# Nanobody mutations at a PadR interface

The target is the regulatory protein PadR, a PadR family transcriptional regulator from Eubacteriales.

Target sequence: MFDQAQLRKGTLEGCILKIIDREPTYGYAIATTLRDSGFADLTEGTLYPLLLRLERKGLIAAEYRAGSGGPSRKYYRLTPDGVQYLNEFTEAWQNASDTVNRILHDKEG

Starting nanobody, numbered sequentially rather than by an antibody scheme: EVQLVESGGGLVQAGGSLRLFCAASGFAVSDYFISWLRQAPGKRREWVALIDPAGYTAYADSVKDRFTISRDNAKNTVSLQMNSLKPEDTAIYFCARYSNRLGDVGMDGAAYWGQGTQVTVSS

Folding the sequences together gives this model.
């Protein structure tokens, strides 16, 4: 049985960075956007470690935006390193997907 | 089981300092959003400070630059250093853990609370 999580692991970080690149956003909104885009069974157990890793690597940074009586949500934005990483991921993904598609759809092999 | 036990409260003169401690069991303090909150007599509970799993901290405007939240992962404790104390800081101080790990940490999001420790600042 093919393990589809292997494909997902390599691409979720890039998708997360792209969602944050569009506008600063928070974890629940990221989860909702990913599920609506096709990661229908994404869980907190999958998303939380990825966000923490990106934060610890300095690719995203966080702030707490105010709610009544204190912070209500942790918002993320890309750092300059995060922007550079996203650009590199985007190019690498394009090249990889073009190569894989050529092989999978090549009638001779 | 999840438990939080606050300590370090007491009576202090205005301008003085105290350090509060929150001892946690049943979970690692480094894995969760942890806040200090406080409740003065006759008032609503208010958020004071937060530390998150990545080590980022946030503070209420009323305590910013006077209070510092920190975490000791080896002792599984969170502490609150309170400097330049004012009479309006008089309250019961609570340590709280949030269940949500995606960063929805408003006042209503705290799932586990300690018993609190009394801080009294005399003028």
């Amino acid at each position: 049985m093919f393990d589809q999580a292997q494909l997902r692991k390599g691409t979720l970080e890039g998708c997360i960075l792209k969602i944050i690149d569009r506008e600063p956003t928070y974890g629940y909104a990221i989860a909702t956007t990913l599920r609506d885009s096709g990661f229908a069974d994404l869980t907190e157990g999958t998303l939380y470690p990825l966000l923490l890793r990106l934060e610890r690597k300095g690719l995203i940074a966080a702030e707490y935006r105010a709610g009544s009586g204190g912070p209500s949500r942790k918002y993320y934005r890309l750092t300059p390193d995060g922007v550079q990483y996203l650009n590199e991921f985007t190019e690498a993904w394009q090249n990889a997907s073009d190569t894989v598609n050529r092989i999978l759809h090549d009638k001779e092999g | 089981e999840v438990q939080l036990v606050e300590s370090g409260g007491g009576l202090v003169q205005a301008g003085g300092s105290l350090r509060l401690f929150c001892a946690a069991s049943g979970f690692a303090v480094s894995d969760y959003f942890i806040s200090w909150l406080r409740q003065a007599p006759g008032k609503r509970r208010e958020w004071v400070a937060l530390i998150d799993p990545a080590g980022y901290t946030a503070y209420a405007d009323s305590v910013k630059d006077r209070f510092t939240i920190s975490r000791d992962n080896a002792k599984n404790t969170v502490s609150l250093q309170m400097n330049s104390l004012k009479p309006e800081d008089t309250a019961i101080y609570f340590c709280a853990r949030y269940s949500n790990r995606l960063g929805d940490v408003g006042m209503d999001g705290a799932a586990y609370w300690g018993q609190g420790t009394q801080v009294t600042v005399s003028s």

All structures and effects described here come from computational prediction, not from measurement.

## 1. Y56V

The first round makes Y56V in the nanobody's CDR2, and the predicted effect is neutral. Valine rests against target A62 and Y64 just as tyrosine does, which suggests that this patch does not need an aromatic ring. Elsewhere, binder D104 meets target R73, while binder D31 and R101 lose their backbone hydrogen bonds to target Y48 and E44, and binder L102 leaves target G27. The starting design remains the parent sequence.

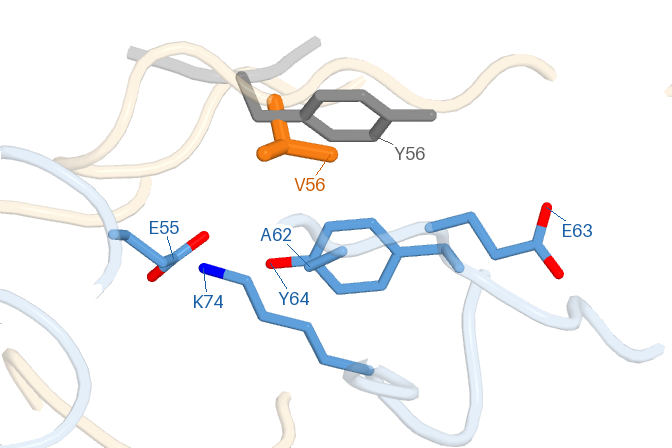
Y56V, with the old side chain in gray, the new one in orange and target E55, A62, E63, Y64 and K74 in blue. These views use one predicted model apiece and draw its polar contacts as dashes; the discussion ignores those that don't recur across predictions.

## 2. L50M

L50M, also in CDR2, has a negative predicted effect. In the parent sequence, leucine lies against the ring of target Y64; with methionine, the nanobody cannot be placed reliably. Both side chains are hydrophobic, so the difference may be one of shape, with branched leucine fitting the ring better than a longer, more flexible chain. L50 stays.

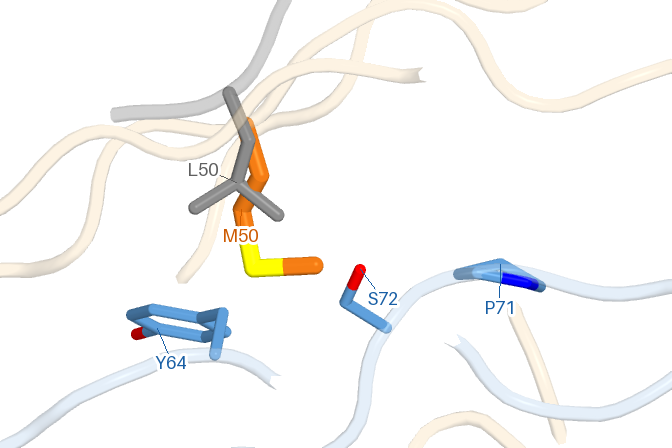
L50M beside target Y64, P71 and S72.

## 3. A54R

For A54R in CDR2, the predicted effect is negative. Alanine touches target E55, and although arginine could in principle pair with that acid, the variant has no dependable modelled pose. The site may be too tight for a long side chain, even one of complementary charge. The mutation is dropped.

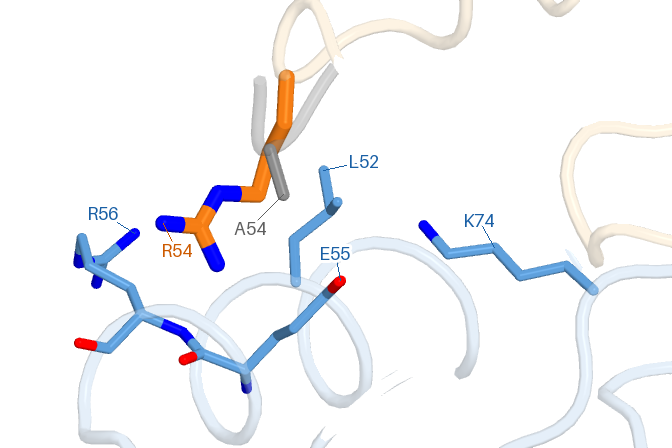
A54R with target L52, E55, R56 and K74.

## 4. P53W

This round puts P53W into CDR2, with a strongly negative predicted effect. The parent's proline nestles against target Y48 and L52, and its backbone forms a hydrogen bond with target R56. The tryptophan complex is too uncertain to read contacts from. A large indole plausibly cannot fit where the compact proline ring sits, and the loop may also miss proline's rigidity. P53 is retained.

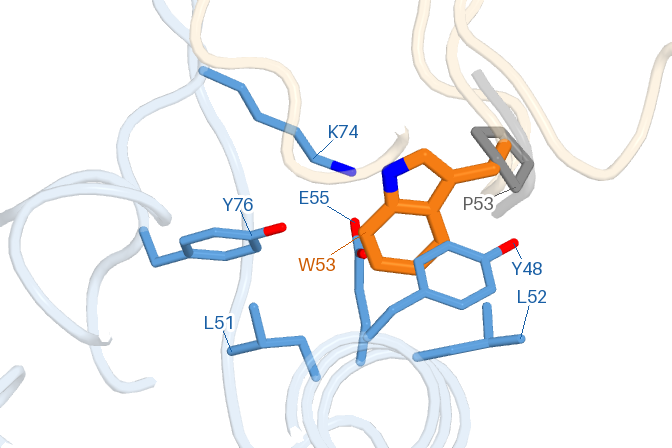
P53W among target Y48, L51, L52, E55, K74 and Y76.

## 5. R101P

The predicted effect of R101P, in CDR3, is strongly negative. Arginine leans on target Y48 and makes a backbone hydrogen bond to target E44, whereas the proline variant finds no convincing position on the target. Proline restricts backbone angles and has no amide hydrogen, so it may distort this stretch of the loop. The parent sequence is unchanged.

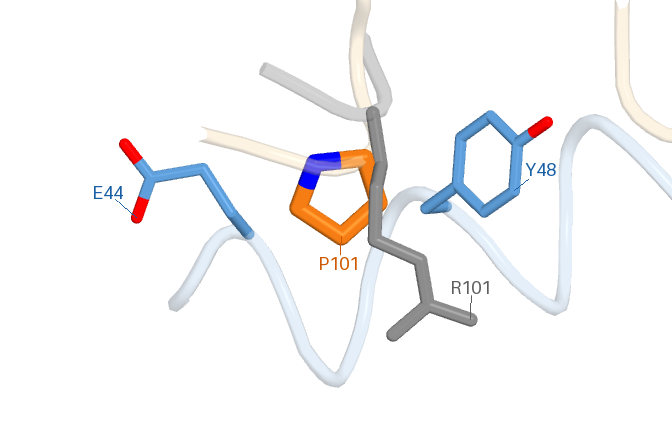
R101P next to target E44 and Y48.

## 6. D52A

D52A shortens a CDR2 side chain, and its predicted effect is strongly negative. The aspartate forms a salt bridge with target K74 and both touches and hydrogen-bonds to target Y64, although it also lies near the like charge of target E55. With alanine, the placement of the nanobody becomes uncertain. The polar interactions appear to be worth much more than any relief from that repulsion, and D52 stays.

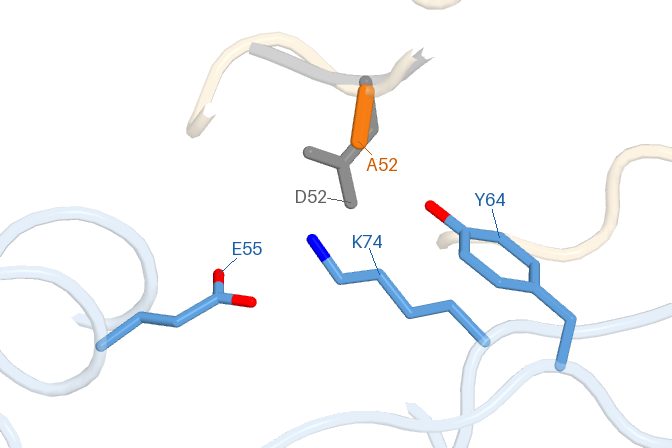
D52A laid onto the earlier design's pose, with target E55, Y64 and K74.

## 7. Y56L

With Y56L in CDR2, the predicted effect is positive. Leucine keeps tyrosine's contacts with target A62 and Y64, and over in CDR3, binder N100, L102 and D104 all gain contact with target Y28. A medium-sized aliphatic chain may fill the patch more snugly than either tyrosine or the shorter valine, though the local contacts do not show why CDR3 responds. Y56L becomes part of the parent sequence.

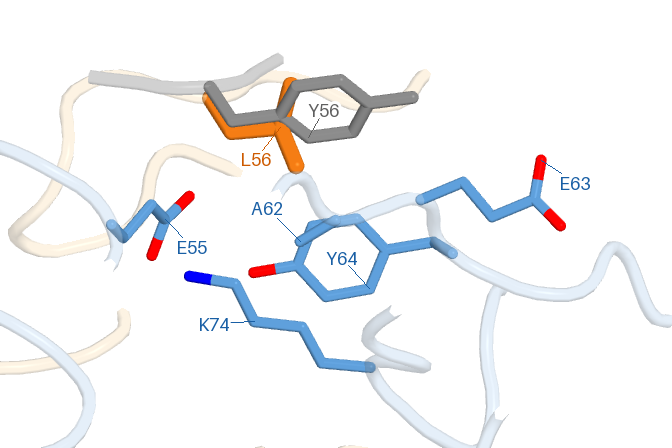
Y56L with target E55, A62, E63, Y64 and K74.

## 8. R101Y

Against the new parent sequence, R101Y is about neutral in its predicted effect. Tyrosine still lies against target Y48, and it touches target E44 without the backbone hydrogen bond. Contacts also lapse between binder F33 and target K74, binder N100 and target Y28, and binder M107 and target G69. Apparently neither the positive charge nor that hydrogen bond is essential at binder position 101. The mutation is not carried forward.

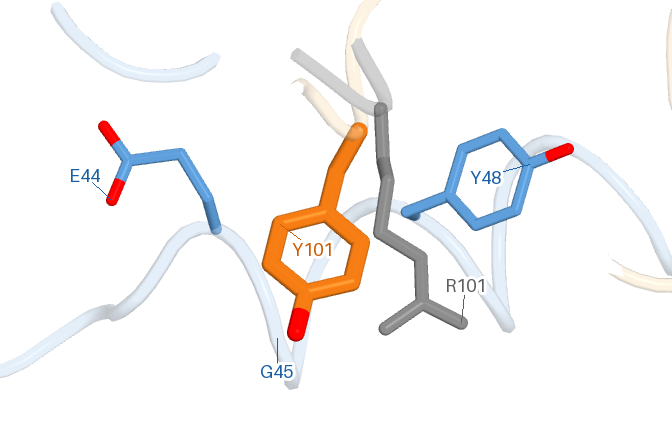
R101Y near target E44, G45 and Y48.

## 9. P53R

P53R gives a negative predicted effect. Arginine keeps the contact with target L52 but loses proline's contact with target Y48 and the backbone hydrogen bond to target R56. Binder F33 also comes away from target Y64 and K74, and binder N100 from target Y28.

There are gains: binder L50 reaches target P71, and binder D104 hydrogen-bonds to target Y48 and the backbone of target Y28. They seem not to make up for the disturbed packing around CDR1 and CDR2, and the proline is kept.

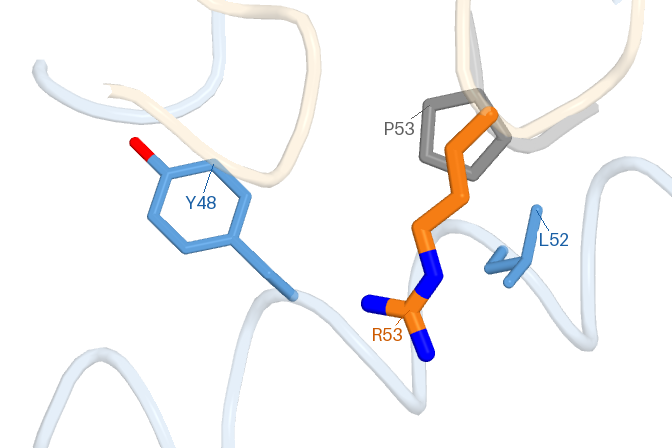
P53R beside target Y48 and L52.

## 10. D52Y

The mutation in this round is D52Y, whose predicted effect is strongly negative. No trustworthy complex emerges to compare with aspartate's bonds to target Y64 and K74. Tyrosine can hydrogen-bond, but it lacks the charge for a salt bridge and carries its hydroxyl much farther from the backbone, which probably makes it a poor substitute. The parent sequence keeps D52.

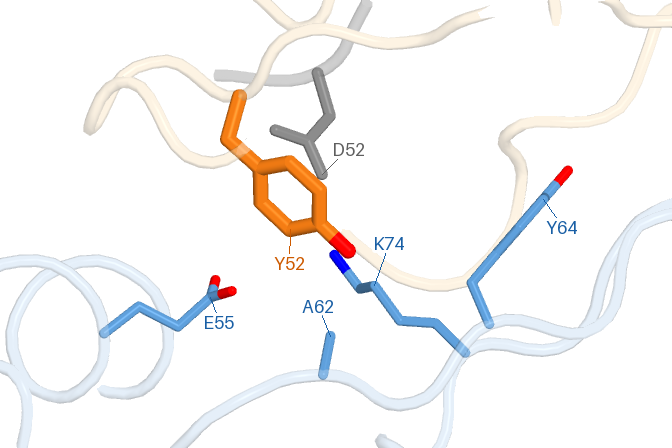
D52Y with target E55, A62, Y64 and K74.

## 11. L56F

L56F has a strongly negative predicted effect. Leucine covers target A62 and Y64, while the phenylalanine variant has no well-defined pose. A rigid ring may fit less well than leucine, but the similarly sized tyrosine does hold these contacts in the starting design, so the size of the drop is unexplained. L56 remains.

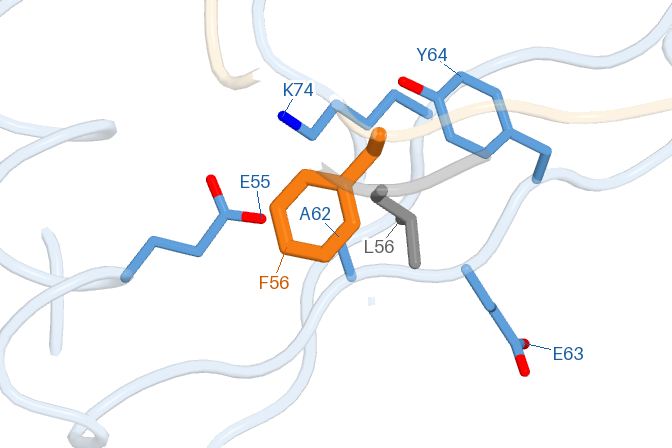
L56F alongside target E55, A62, E63, Y64 and K74.

## 12. P53Y

For P53Y, the predicted effect is strongly negative. Proline's fit against target Y48 and L52 gives way to a complex that cannot be modelled with confidence. Tyrosine thus behaves like tryptophan, and both fare worse than the flexible arginine. That pattern suggests a confined site where rigid bulk is especially costly. The mutation is discarded.

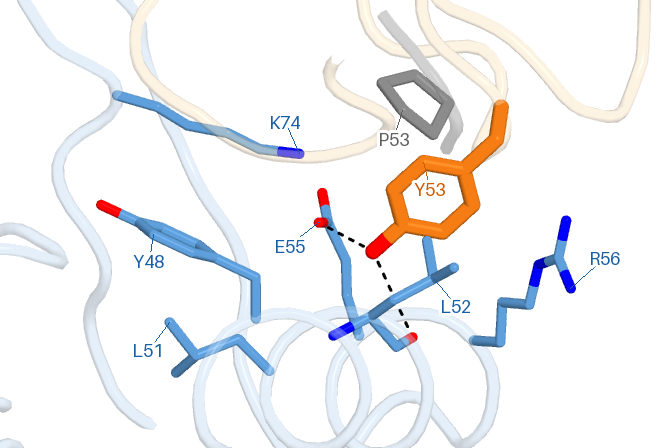
P53Y among target Y48, L51, L52, E55, R56 and K74.

## 13. R101Q

R101Q has essentially no predicted effect. Glutamine preserves the backbone hydrogen bond to target E44 and the contact with target Y48, and it also rests against E44. Binder N100, L102 and D104 lose touch with target Y28 at no evident net cost. Since arginine, tyrosine and glutamine perform alike, side-chain identity seems to matter little here, provided the backbone is not constrained as it is by proline. R101 stays.

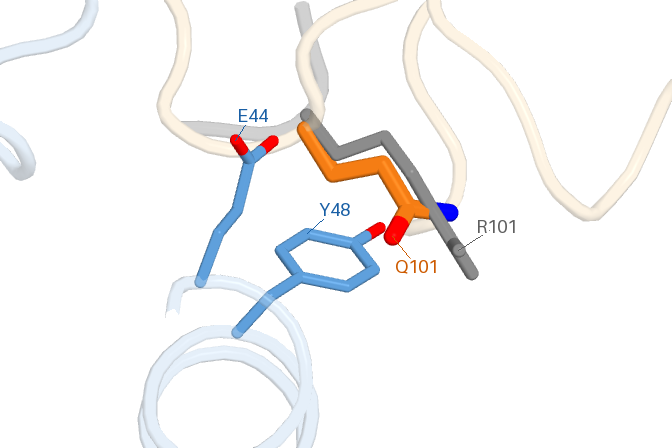
R101Q next to target E44 and Y48.

## 14. F33E

In CDR1, F33E produces a negative predicted effect. Phenylalanine presses against target Y64 and K74, but glutamate only grazes Y64 and forms no salt bridge with K74. Binder W47 also loses target G70, and binder N100 and D104 lose target Y28. The position seems to call for a broad nonpolar surface more than for a charge opposite to the lysine's. F33 is retained.

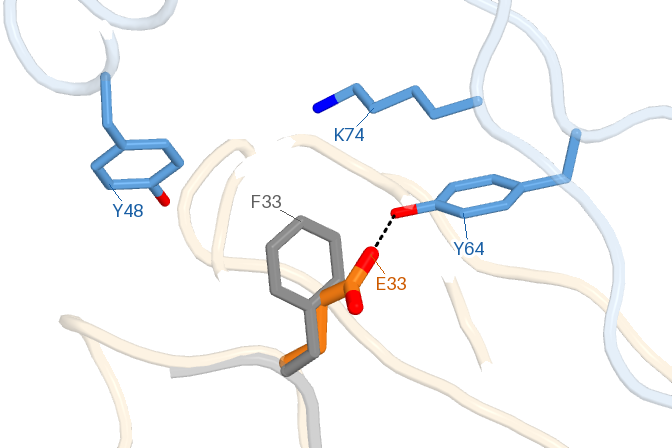
F33E with target Y48, Y64 and K74.

## 15. A54H

The predicted effect of A54H is strongly negative. Alanine's methyl group sits against target E55, and with histidine in its place the nanobody's position is unresolved. Arginine and histidine differ in chemistry but are both much larger than alanine, so crowding is the simplest inference. The parent sequence keeps A54.

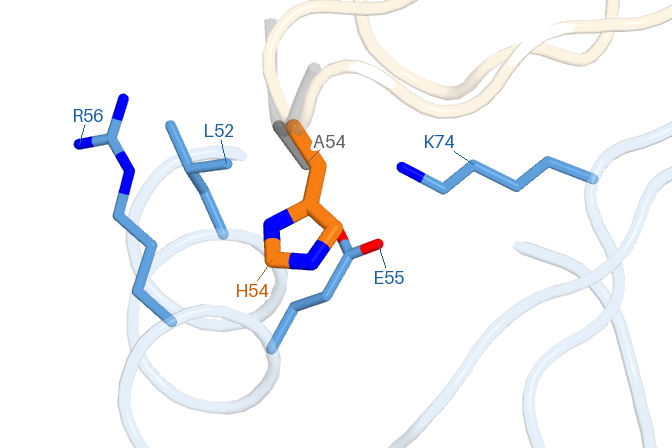
A54H near target L52, E55, R56 and K74.

## 16. L102K

This round makes L102K in CDR3, and the predicted effect is strongly negative. Leucine is tucked among target G27, Y28, E44, L47 and Y48, and the lysine variant yields no reliable arrangement. Despite the acidic E44, this pocket is largely nonpolar, and burying a charged amine in it is likely to be expensive. L102 stays.

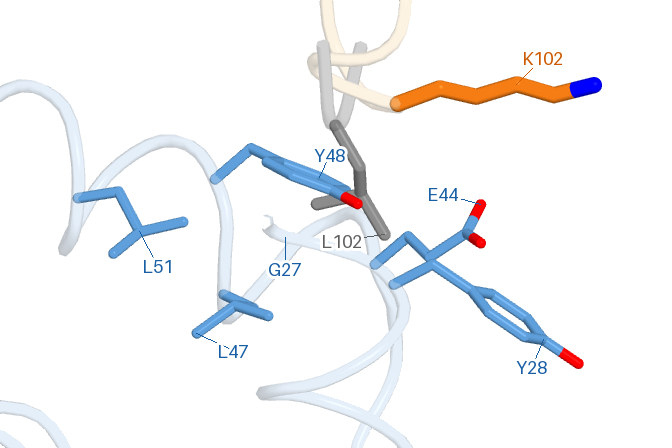
L102K among target G27, Y28, E44, L47, Y48 and L51.

## 17. G109D

G109D, further along CDR3, has a strongly positive predicted effect. Glycine makes no consistent contact with the target, and aspartate only brushes target S72. Nearby, binder V105 gains packing against target P71 and S72, while the backbone hydrogen bond from binder R101 to target E44 and the contact of binder M107 with target G69 disappear.

So light a touch is unlikely to explain the gain alone. Replacing a flexible glycine may instead steady CDR3 in a shape that seats V105 better. G109D joins Y56L in the parent sequence.

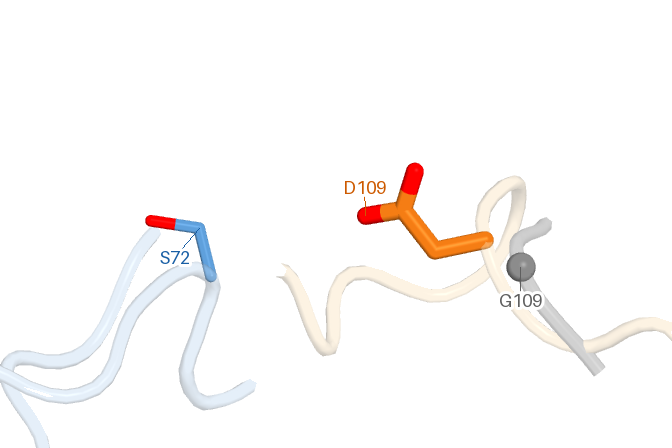
G109D with target S72.

## 18. A110I

At the neighbouring CDR3 position, A110I gives a positive predicted effect. Neither alanine nor isoleucine holds a lasting contact with the target, but the backbone hydrogen bond between binder R101 and target E44 returns. The benefit is presumably indirect, perhaps because the larger, branched side chain supports the loop; the contacts do not settle this. A110I is carried forward.

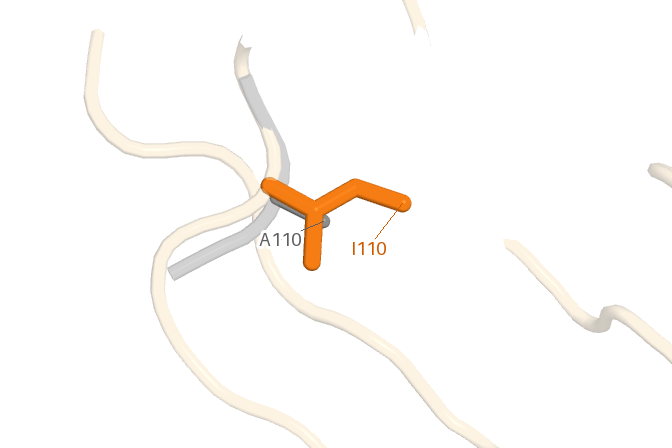
A110I, with no target residue close enough to be drawn.

## 19. D52W

With D52W, the predicted effect is strongly negative. Tryptophan cannot reproduce aspartate's salt bridge to target K74 and is unlikely to keep its hydrogen bond to target Y64, and the modelled complex is unreliable. Small alanine and the large aromatics all fare badly here, which points to the missing carboxylate more than to size alone. The mutation is not adopted.

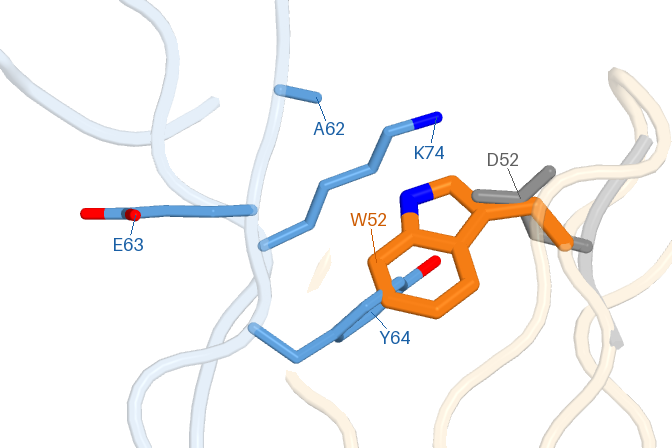
D52W laid onto the earlier design's pose, with target A62, E63, Y64 and K74.

## The resulting design

The best design of the series is Y56L+G109D+A110I. Relative to the start, the combined predicted effect is strongly positive, and the interface is modelled with confidence.

Final sequence: EVQLVESGGGLVQAGGSLRLFCAASGFAVSDYFISWLRQAPGKRREWVALIDPAGLTAYADSVKDRFTISRDNAKNTVSLQMNSLKPEDTAIYFCARYSNRLGDVGMDDIAYWGQGTQVTVSS

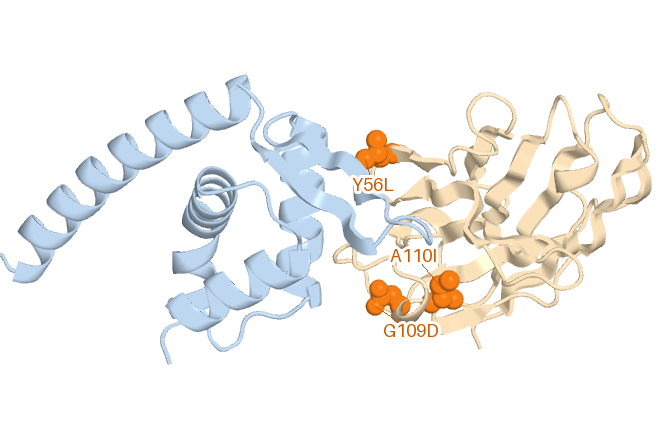
The whole final complex, with the target in pale blue, the binder in pale orange and the side chains that differ from the start as orange spheres.

## What this target wants from a binder

The predictions favor a binder that surrounds target Y64 with nonpolar side chains, here F33, L50, L56, A58 and V105. Leucine is the best residue tried at binder positions 50 and 56. Within this cluster, binder D52 supplies a short acidic side chain that hydrogen-bonds to target Y64 and pairs with target K74. Beside it, compact residues are preferred: binder P53 against target Y48 and L52, and binder A54 against target E55.

In CDR3, the predictions favor hydrophobic L102 in the pocket formed by target G27, Y28, E44, L47 and Y48. The loop also pairs backbone to backbone, through binder G103 with target K74 and binder V105 and G106 with target S72. In the final model, binder D104 adds a salt bridge to target R73, and framework W47 covers target G70 and P71. Binder position 101 accepts arginine, tyrosine or glutamine. Aspartate at 109 and isoleucine at 110 are favored despite little or no target contact, possibly because they shape the loop.

The binder changes that the predictions disfavor are replacing the aspartate at 52, adding bulk at 53 or 54, glutamate at 33, lysine at 102, proline at 101, methionine at 50 and phenylalanine at 56. As A54R, F33E and L102K each suggest, an opposite charge nearby on the target is not enough to make a charged side chain suit a position.